The target is a putative transposase from Alcanivoracaceae.

Target sequence: MSNAVRRGRNWQEVTTMLVERIKESQQQYRQAGLSQGVAQQWQQGVEKGATDVARSILQRQLQRRFGHIPPHIESQLNAARLDDLDQWIDRLFDSLTIGEVFR

Starting minibinder sequence: MSPPEKLFFIMTKLLGKAAGDSEEAEELIEFITEKLVKFFGLSSEEEAEEVREDLEELWRLRKAEDDDDDDDDD

Structure prediction before any mutation:
Amino acid sequence: MSNAVRRGRNWQEVTTMLVERIKESQQQYRQAGLSQGVAQQWQQGVEKGATDVARSILQRQLQRRFGHIPPHIESQLNAARLDDLDQWIDRLFDSLTIGEVFR
Amino acid sequence: MSPPEKLFFIMTKLLGKAAGDSEEAEELIEFITEKLVKFFGLSSEEEAEEVREDLEELWRLRKAEDDDDDDDDD
């Protein structure tokens, strides 16, 4: 049995499949009796959790690359939204100092 | 794009930078999987294992893309 089919997928396709798995898991939460107030809390919880995960990953990478995260940068990370974290991760690959990531 | 989609694109960027160190990539994948299990309420170990396996495949595909540097401008 050959693995010739594995070359037919790329990382974008795998990313889409991962998103679909997460959406399927959240379907049970939505079906558990969403009202307007519960739907708002569910939507805020998903955004908060995605933000918390992305922040944790960025903090790990910053410590690994730069060794130390200054307190004012920790404050920015704690107040960050998901789009902020995405932008800083993009800069991480192009920056020589932690200050260049957060300018 | 939805927050879960944005998170996964962030993860793909970070996994791509870990492509040269399989031990770091494995540790990052386990870290992400644990966060996803807790945050998204993955209801079974099978779902968590499928997520972990998909992240490992994502890293392998990204690493193979870096090794096959046939793209222009590189």

Structures and binding changes alike are computed predictions for each variant, not measurements.

## Design 1

Judge the binder with Glu24 to Lys, Lys35 to Leu and Phe39 to Tyr: does predicted binding drop? Yes, it drops, and the starting design remains the template, the best so far and the base for new mutations.

The variant has no reliable placement on the target. Binder Glu24 originally forms a salt bridge with target Arg64, so lysine may bring repulsion, though the mutations beside target Val53 and Gly49 could also contribute.

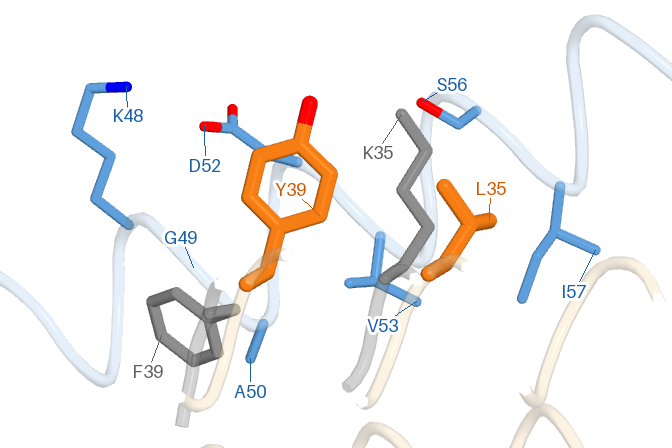
Phe39 to Tyr and Lys35 to Leu near target Gly49 and Val53, with old side chains gray, new ones orange and target residues blue. Each close-up shows one of several predicted models, with close polar atoms joined by dashes; only those that persist from model to model count as bonds in the text.

## Design 2

Any binding penalty from Phe8 to Trp and Asp54 to Val? None; the prediction is a large bonus, and this becomes the template.

In the binder's first helix, Phe8 touches target Leu18, Val19 and Ile22. Trp8 instead meets Val14, Thr15 and Leu18, and hydrogen-bonds to Thr15, which a phenylalanine ring cannot do. In the third helix, position 54 trades a salt bridge with target Arg21 for nonpolar contact with Trp11 and Val14. The binder shifts, and better burial of this hydrophobic patch may explain the pair's gain.

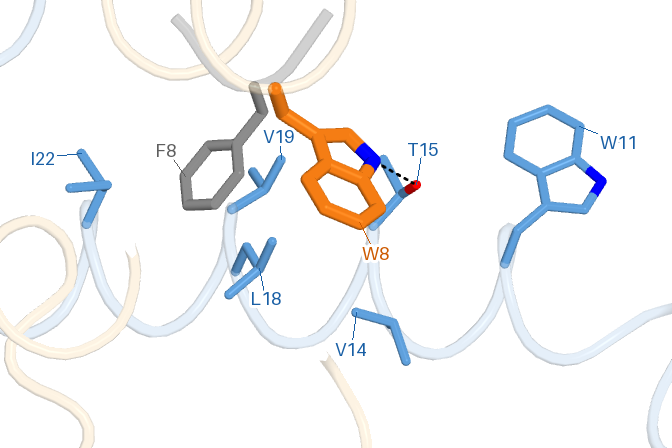
Phe8 to Trp among target Trp11, Val14, Thr15 and Leu18.

## Design 3

Should we expect Leu14 to Met with Lys35 to Gln to keep, gain or lose binding? It is likely to lose binding, so the template stays.

Binder Met14 retains leucine's contacts with target Ile57, Gln61 and Ile89 and adds Phe93, while binder position 35 still touches target Val53. These contacts do not explain the loss.

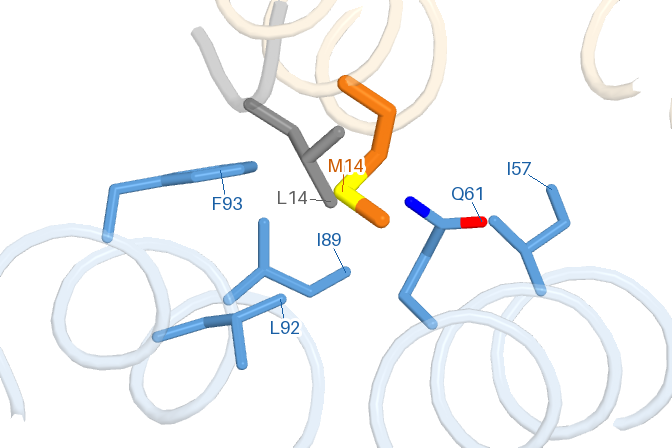
Leu14 to Met beside target Ile57, Gln61, Ile89 and Phe93.

## Design 4

Do Trp8 to Phe and Phe40 to Met improve complementarity with the target? No, predicted binding worsens, and neither is kept.

Binder position 8 loses its hydrogen bond to target Thr15. In the second helix, position 40 leaves target Leu18, keeps Ile22 and gains a backbone hydrogen bond with Ser25. The binder also shifts, separating its Met11 from target Ile57. The new contacts apparently fail to repay the old, but either mutation could be responsible.

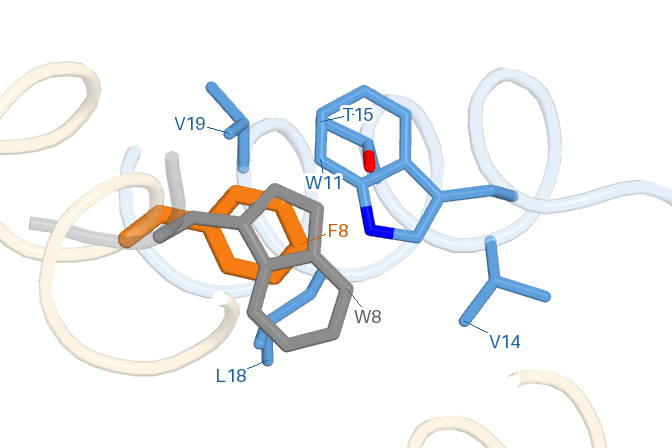
Trp8 to Phe near target Val14, Thr15, Leu18 and Val19.

## Design 5

Is a design with Leu7 to Phe, Leu28 to Tyr and Glu47 to Val better, worse or the same as the template? Far worse in predicted binding, so it is set aside.

No dependable complex emerges. In the template, binder Leu7 nestles against target Ala50, Val53 and Ala54, where a ring may not fit. Valine also cannot replace the salt bridge from binder Glu47 to target Arg21.

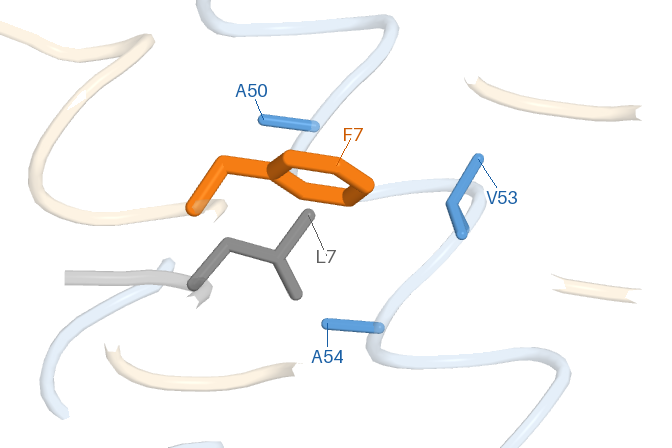
Leu7 to Phe against target Ala50, Val53 and Ala54.

## Design 6

Do Ile10 to Leu and Phe31 to Trp disrupt association with the target? No, predicted association is about the same, and the template stands.

Binder position 10 keeps target Asp86 and exchanges Leu82 for Ile89. Binder Trp31 lies against target Ile57 and Arg60, just as phenylalanine does. Both mutations preserve the side chain's general character, which probably explains the tolerance.

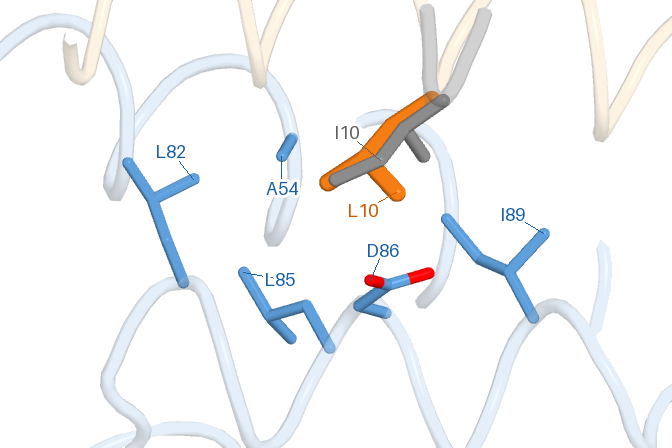
Ile10 to Leu near target Leu82, Asp86 and Ile89.

## Design 7

Judge Leu7 to Ile together with Gly41 to Gln: does predicted binding drop? Yes, steeply, and both are discarded.

Binder Ile7 reaches target Ala50 but no longer Val53 or Ala54, suggesting that branching nearer the backbone suits this surface poorly. Binder loop position 41 keeps its backbone hydrogen bond with target Arg21, although losing glycine's flexibility could carry a separate cost.

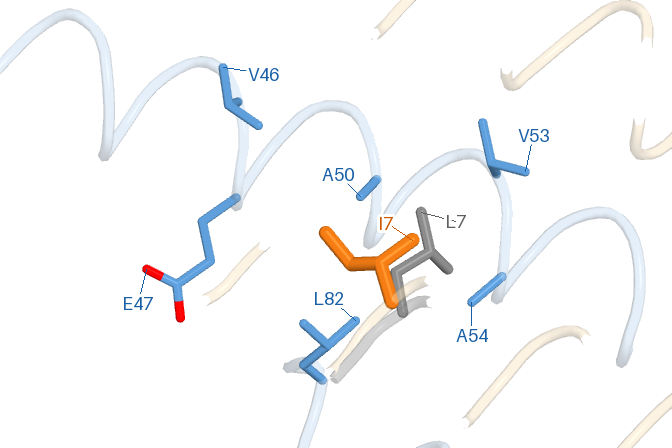
Leu7 to Ile beside target Ala50, Val53 and Ala54.

## Design 8

Any binding penalty from Glu5 to Trp, Lys17 to Met and Glu47 to Asp? Yes, a penalty is predicted, leaving the template unchanged.

Binder Trp5 adds contact with target Thr15, and binder Met17 with target Leu92. However, the shorter Asp47 loses glutamate's hold on target Met17 and its salt bridge with Arg21, and the binder shifts. Keeping the charge may not suffice without the reach.

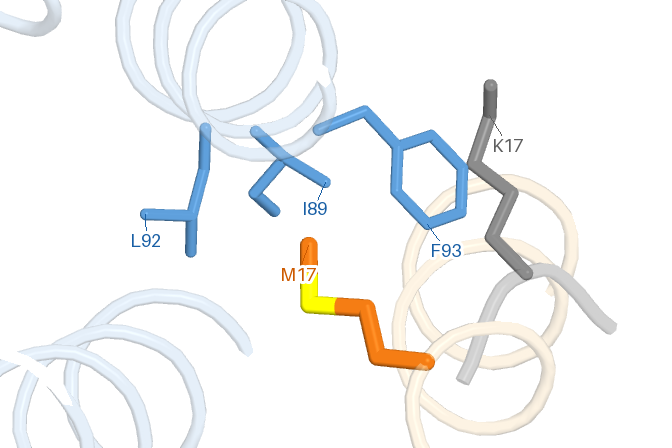
Lys17 to Met near target Leu92 and Phe93, with the old binder overlaid on the new pose.

## Design 9

Would you expect Ile10 to Trp with Leu28 to Asn to keep, gain or lose binding? A loss is likely, so neither carries forward.

Binder Ile10 touches target Leu82 and Asp86. Trp10 spreads across Ala54, Ile57, Leu58, Leu85, Asp86 and Ile89, hydrogen-bonding to the Leu85 backbone. Binder Asn28 replaces packing against target Gln61 with a hydrogen bond. Yet binder Leu14 trades target Ile57 for Phe93, hinting that the large ring displaces a useful neighbor.

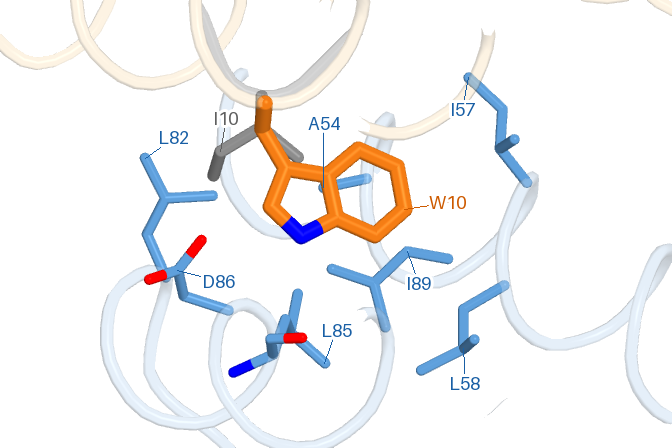
Ile10 to Trp among target Ile57, Leu58, Leu85 and Ile89.

## Design 10

Do Leu7 to Asp, Leu28 to Tyr and Glu57 to Asp improve the fit at the interface? No, predicted binding worsens greatly, and the template holds.

The binder's placement is uncertain. Aspartate would put a charge against the target's nonpolar Ala50, Val53 and Ala54, a plausible cost. Binder Glu57 only grazes target Arg7 in the template, making it a weaker suspect.

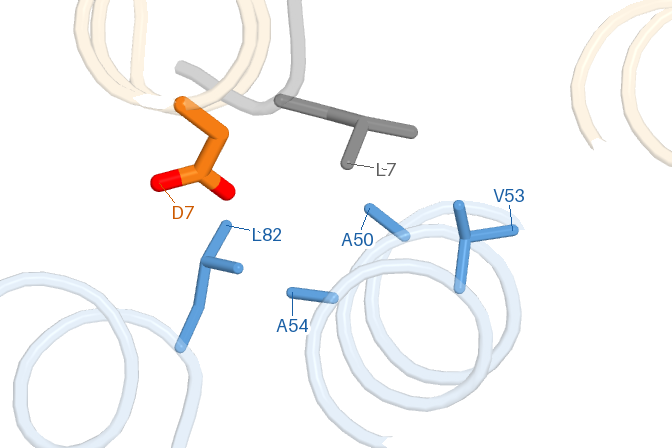
Leu7 to Asp near target Ala50, Val53 and Ala54, overlaid on the template's pose.

## Design 11

Is Leu28 to Gln with Glu47 to Tyr better, worse or the same for binding? Much worse, by prediction, so we keep the template.

There is no trustworthy structure to inspect. Tyrosine removes the charge that pairs binder Glu47 with target Arg21, while glutamine makes binder position 28, beside target Gln61, more polar. Either might matter.

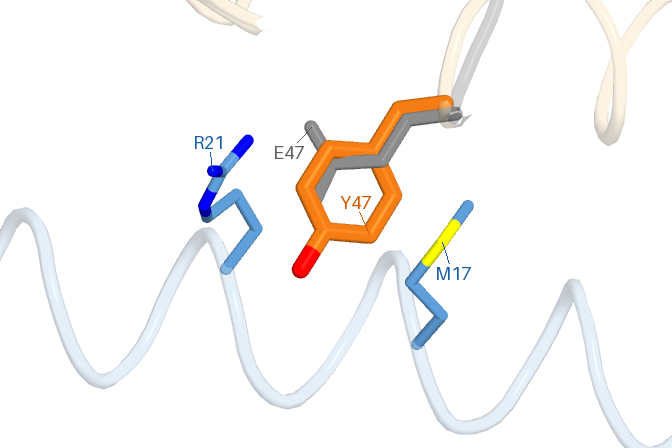
Glu47 to Tyr beside target Met17 and Arg21, overlaid on the template's pose.

## Design 12

Do Leu42 to Asp, Ser43 to Gln and Glu53 to Tyr disrupt association? Yes, severe disruption is predicted, and none is retained.

With the new arrangement unresolved, we reason from the template. There, binder loop residue Leu42 rests on target Leu18, whereas binder Ser43 only brushes target Arg21 and binder Glu53 has no lasting partner. Charging a hydrophobic contact seems the likeliest cause.

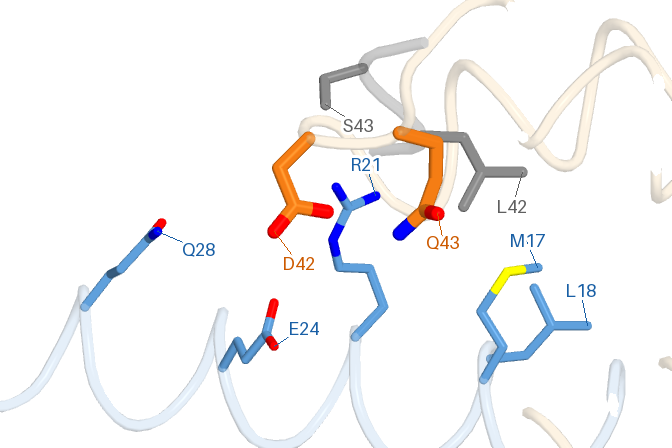
Leu42 to Asp and Ser43 to Gln near target Leu18 and Arg21, overlaid on the template's pose.

## Design 13

Judge Lys17 to Leu, Phe31 to Glu and Ile32 to Tyr: does predicted binding drop? No, it holds roughly steady, and the template is unchanged.

Binder Leu17 keeps target Phe93 and adds Leu92. Binder Glu31 gives up target Ile57 but forms a salt bridge with Arg60, while binder Tyr32 still covers target Ile57. Gains and losses may cancel.

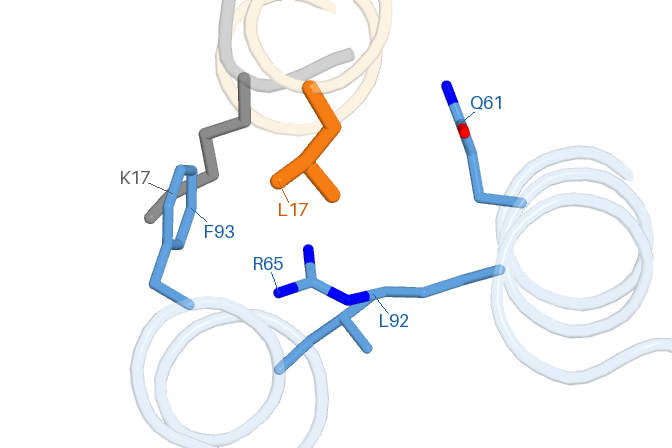
Lys17 to Leu beside target Leu92 and Phe93, with the old binder overlaid on the new pose.

## Design 14

Any binding penalty from Lys35 to Leu, Glu47 to Phe and Glu50 to Trp? Yes, a heavy predicted penalty, and all are dropped.

The variant cannot be placed with confidence. It lacks the charge for the template's salt bridge from binder Glu47 to target Arg21. New rings on the third helix might also crowd target Val14 and Met17, which binder Glu50 only skims.

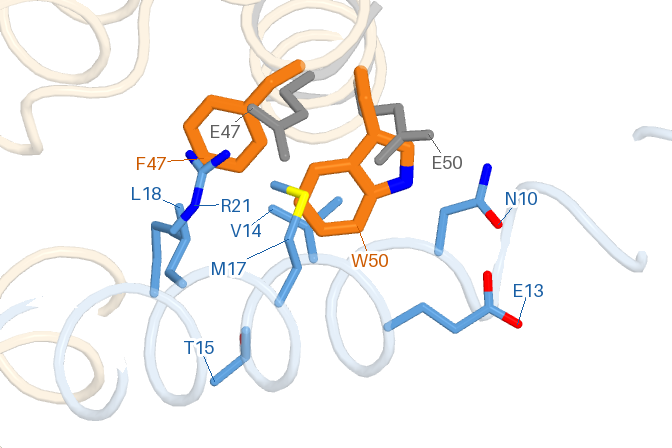
Glu50 to Trp and Glu47 to Phe near target Val14, Met17 and Arg21, overlaid on the template's pose.

## Design 15

Is Trp8 to Val with Leu28 to Ala expected to keep, gain or lose binding? It is likely to lose a great deal, so the template remains.

No clear binding arrangement is found. Both side chains shrink: valine may fall short of the target helix bearing Val14, Thr15 and Leu18, and alanine may fall short of target Gln61.

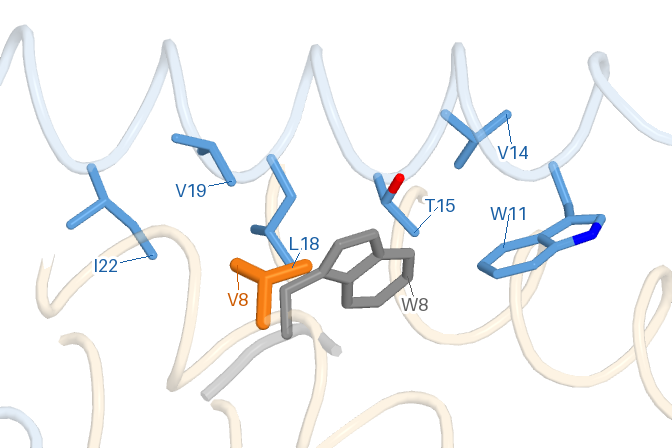
Trp8 to Val near target Val14, Thr15 and Leu18.

## Design 16

Do Leu36 to Phe and Phe40 to Trp improve complementarity? No, computed binding worsens sharply, and neither is adopted.

The new contacts are too uncertain to read. In the template's second helix, Phe40 already sits against target Leu18 and Ile22, and Leu36 lightly touches target Val53. Enlarging side chains one helical turn apart may overfill that space.

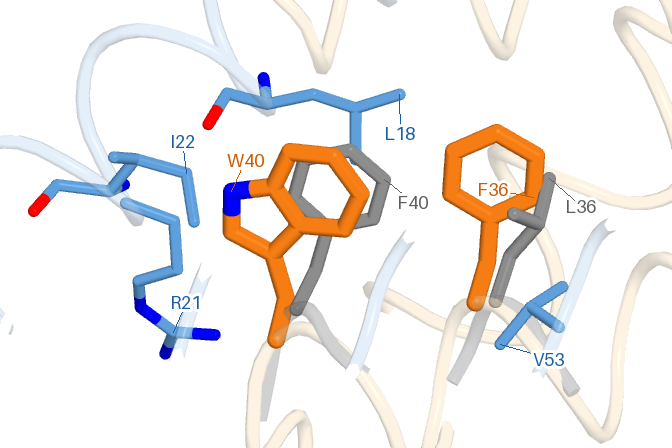
Phe40 to Trp and Leu36 to Phe near target Leu18, Ile22 and Val53, overlaid on the template's pose.

## Design 17

Is a design with Lys6 to Tyr, Lys35 to Val and Gly41 to Trp better, worse or the same as the template? Far worse in predicted binding, so it goes no further.

It finds no convincing position on the target. Tyrosine cannot reproduce binder Lys6's salt bridge with target Asp83, valine is a poor helix former, and tryptophan may strain the binder loop beside target Arg21. These possibilities cannot be separated.

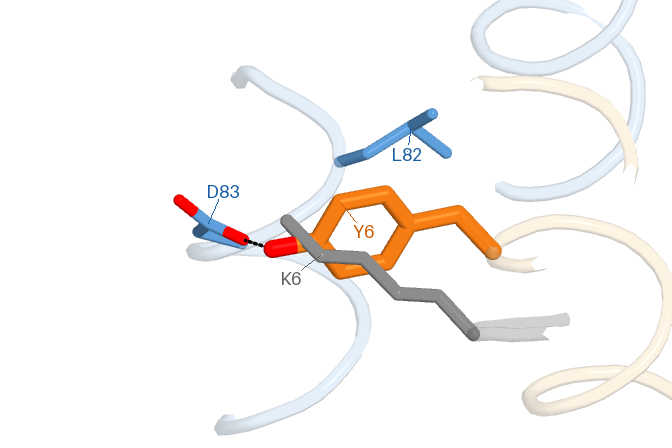
Lys6 to Tyr beside target Leu82 and Asp83.

## Design 18

Do Lys6 to Gln, Trp8 to Arg and Lys35 to Gln disrupt association? No, association is predicted to improve, and this becomes the template.

Binder Gln6 keeps target Leu82 and replaces the salt bridge to Asp83 with a hydrogen bond. Binder Gln35 keeps target Val53 and adds a hydrogen bond to Ser56. Binder Arg8 leaves tryptophan's partners for target Trp11, where its positive group may interact favorably with the ring. Binder Pro4 and Leu7 also engage that tryptophan, so enclosing it may help, though no single mutation can take the credit.

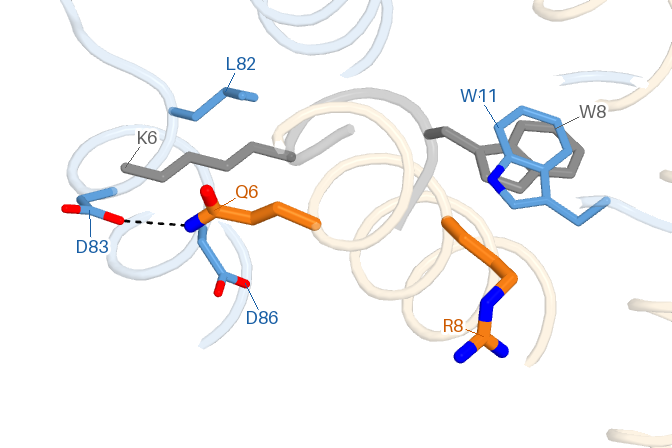
Trp8 to Arg and Lys6 to Gln near target Trp11, Leu82 and Asp83, with the old binder overlaid on the new pose.

## Design 19

Judge Ile10 to Trp with Leu28 to Met on this new template: does predicted binding drop? Yes, it drops, and neither is kept.

Binder Trp10 adds target Ile57, Leu58 and Leu85 to isoleucine's contacts, while position 28 stays marginal. Meanwhile, binder Leu7 loses target Trp11, and binder Leu14 again loses target Ile57. The echo of design 9 suggests crowding by tryptophan, although both designs also change Leu28.

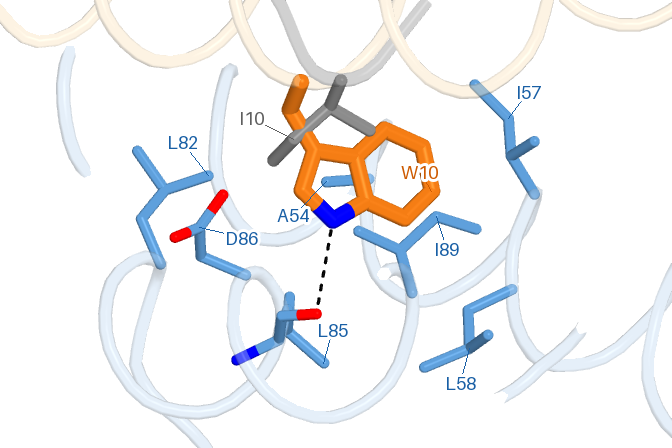
Ile10 to Trp among target Ala54, Ile57, Leu85 and Ile89.

## What the target wants

Design 18 is the best overall, with far better predicted binding than the start and a confidently modelled interface. It carries Lys6 to Gln, Phe8 to Arg, Lys35 to Gln and Asp54 to Val.

Final sequence: MSPPEQLRFIMTKLLGKAAGDSEEAEELIEFITEQLVKFFGLSSEEEAEEVREVLEELWRLRKAEDDDDDDDDD

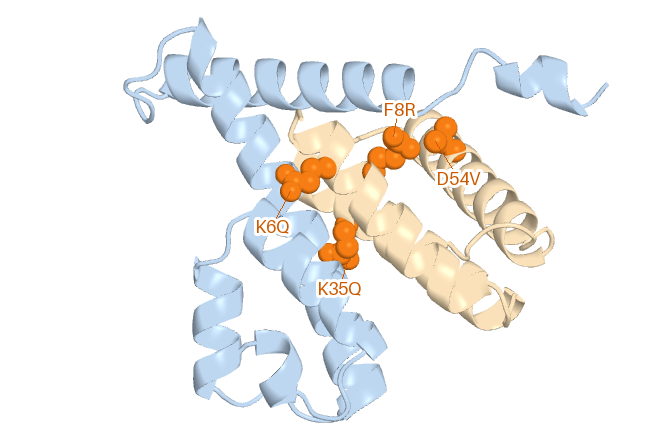
The final complex, with the target pale blue, the binder pale orange and side chains that differ from the start as orange spheres.

The predictions favor a closely fitted hydrophobic center. Binder Leu7 covers target Ala50, Val53 and Ala54; binder Ile10 and Leu14 together cover target Ile57 and Ile89; and binder Phe40 and Leu42 meet target Leu18. Around target Trp11 and Val14, the favored designs combine a small nonpolar valine at binder position 54 with a large side chain at position 8, either tryptophan or arginine.

Around that center, the predictions favor matched polar partners: binder Gln6 with target Asp83, Gln35 with target Ser56, Lys13 with target Asp86 and Asp90, and Glu47 with target Arg21. Binder positions 17, 31 and 32 appear more forgiving.

The predictions disfavor replacing binder Leu7, Leu28, Gly41 or Glu47, charging Leu42, or putting tryptophan at position 10 or 40. Each warning is an inference from mutations made in combination, but together they suggest that shape and reach matter more here than added bulk.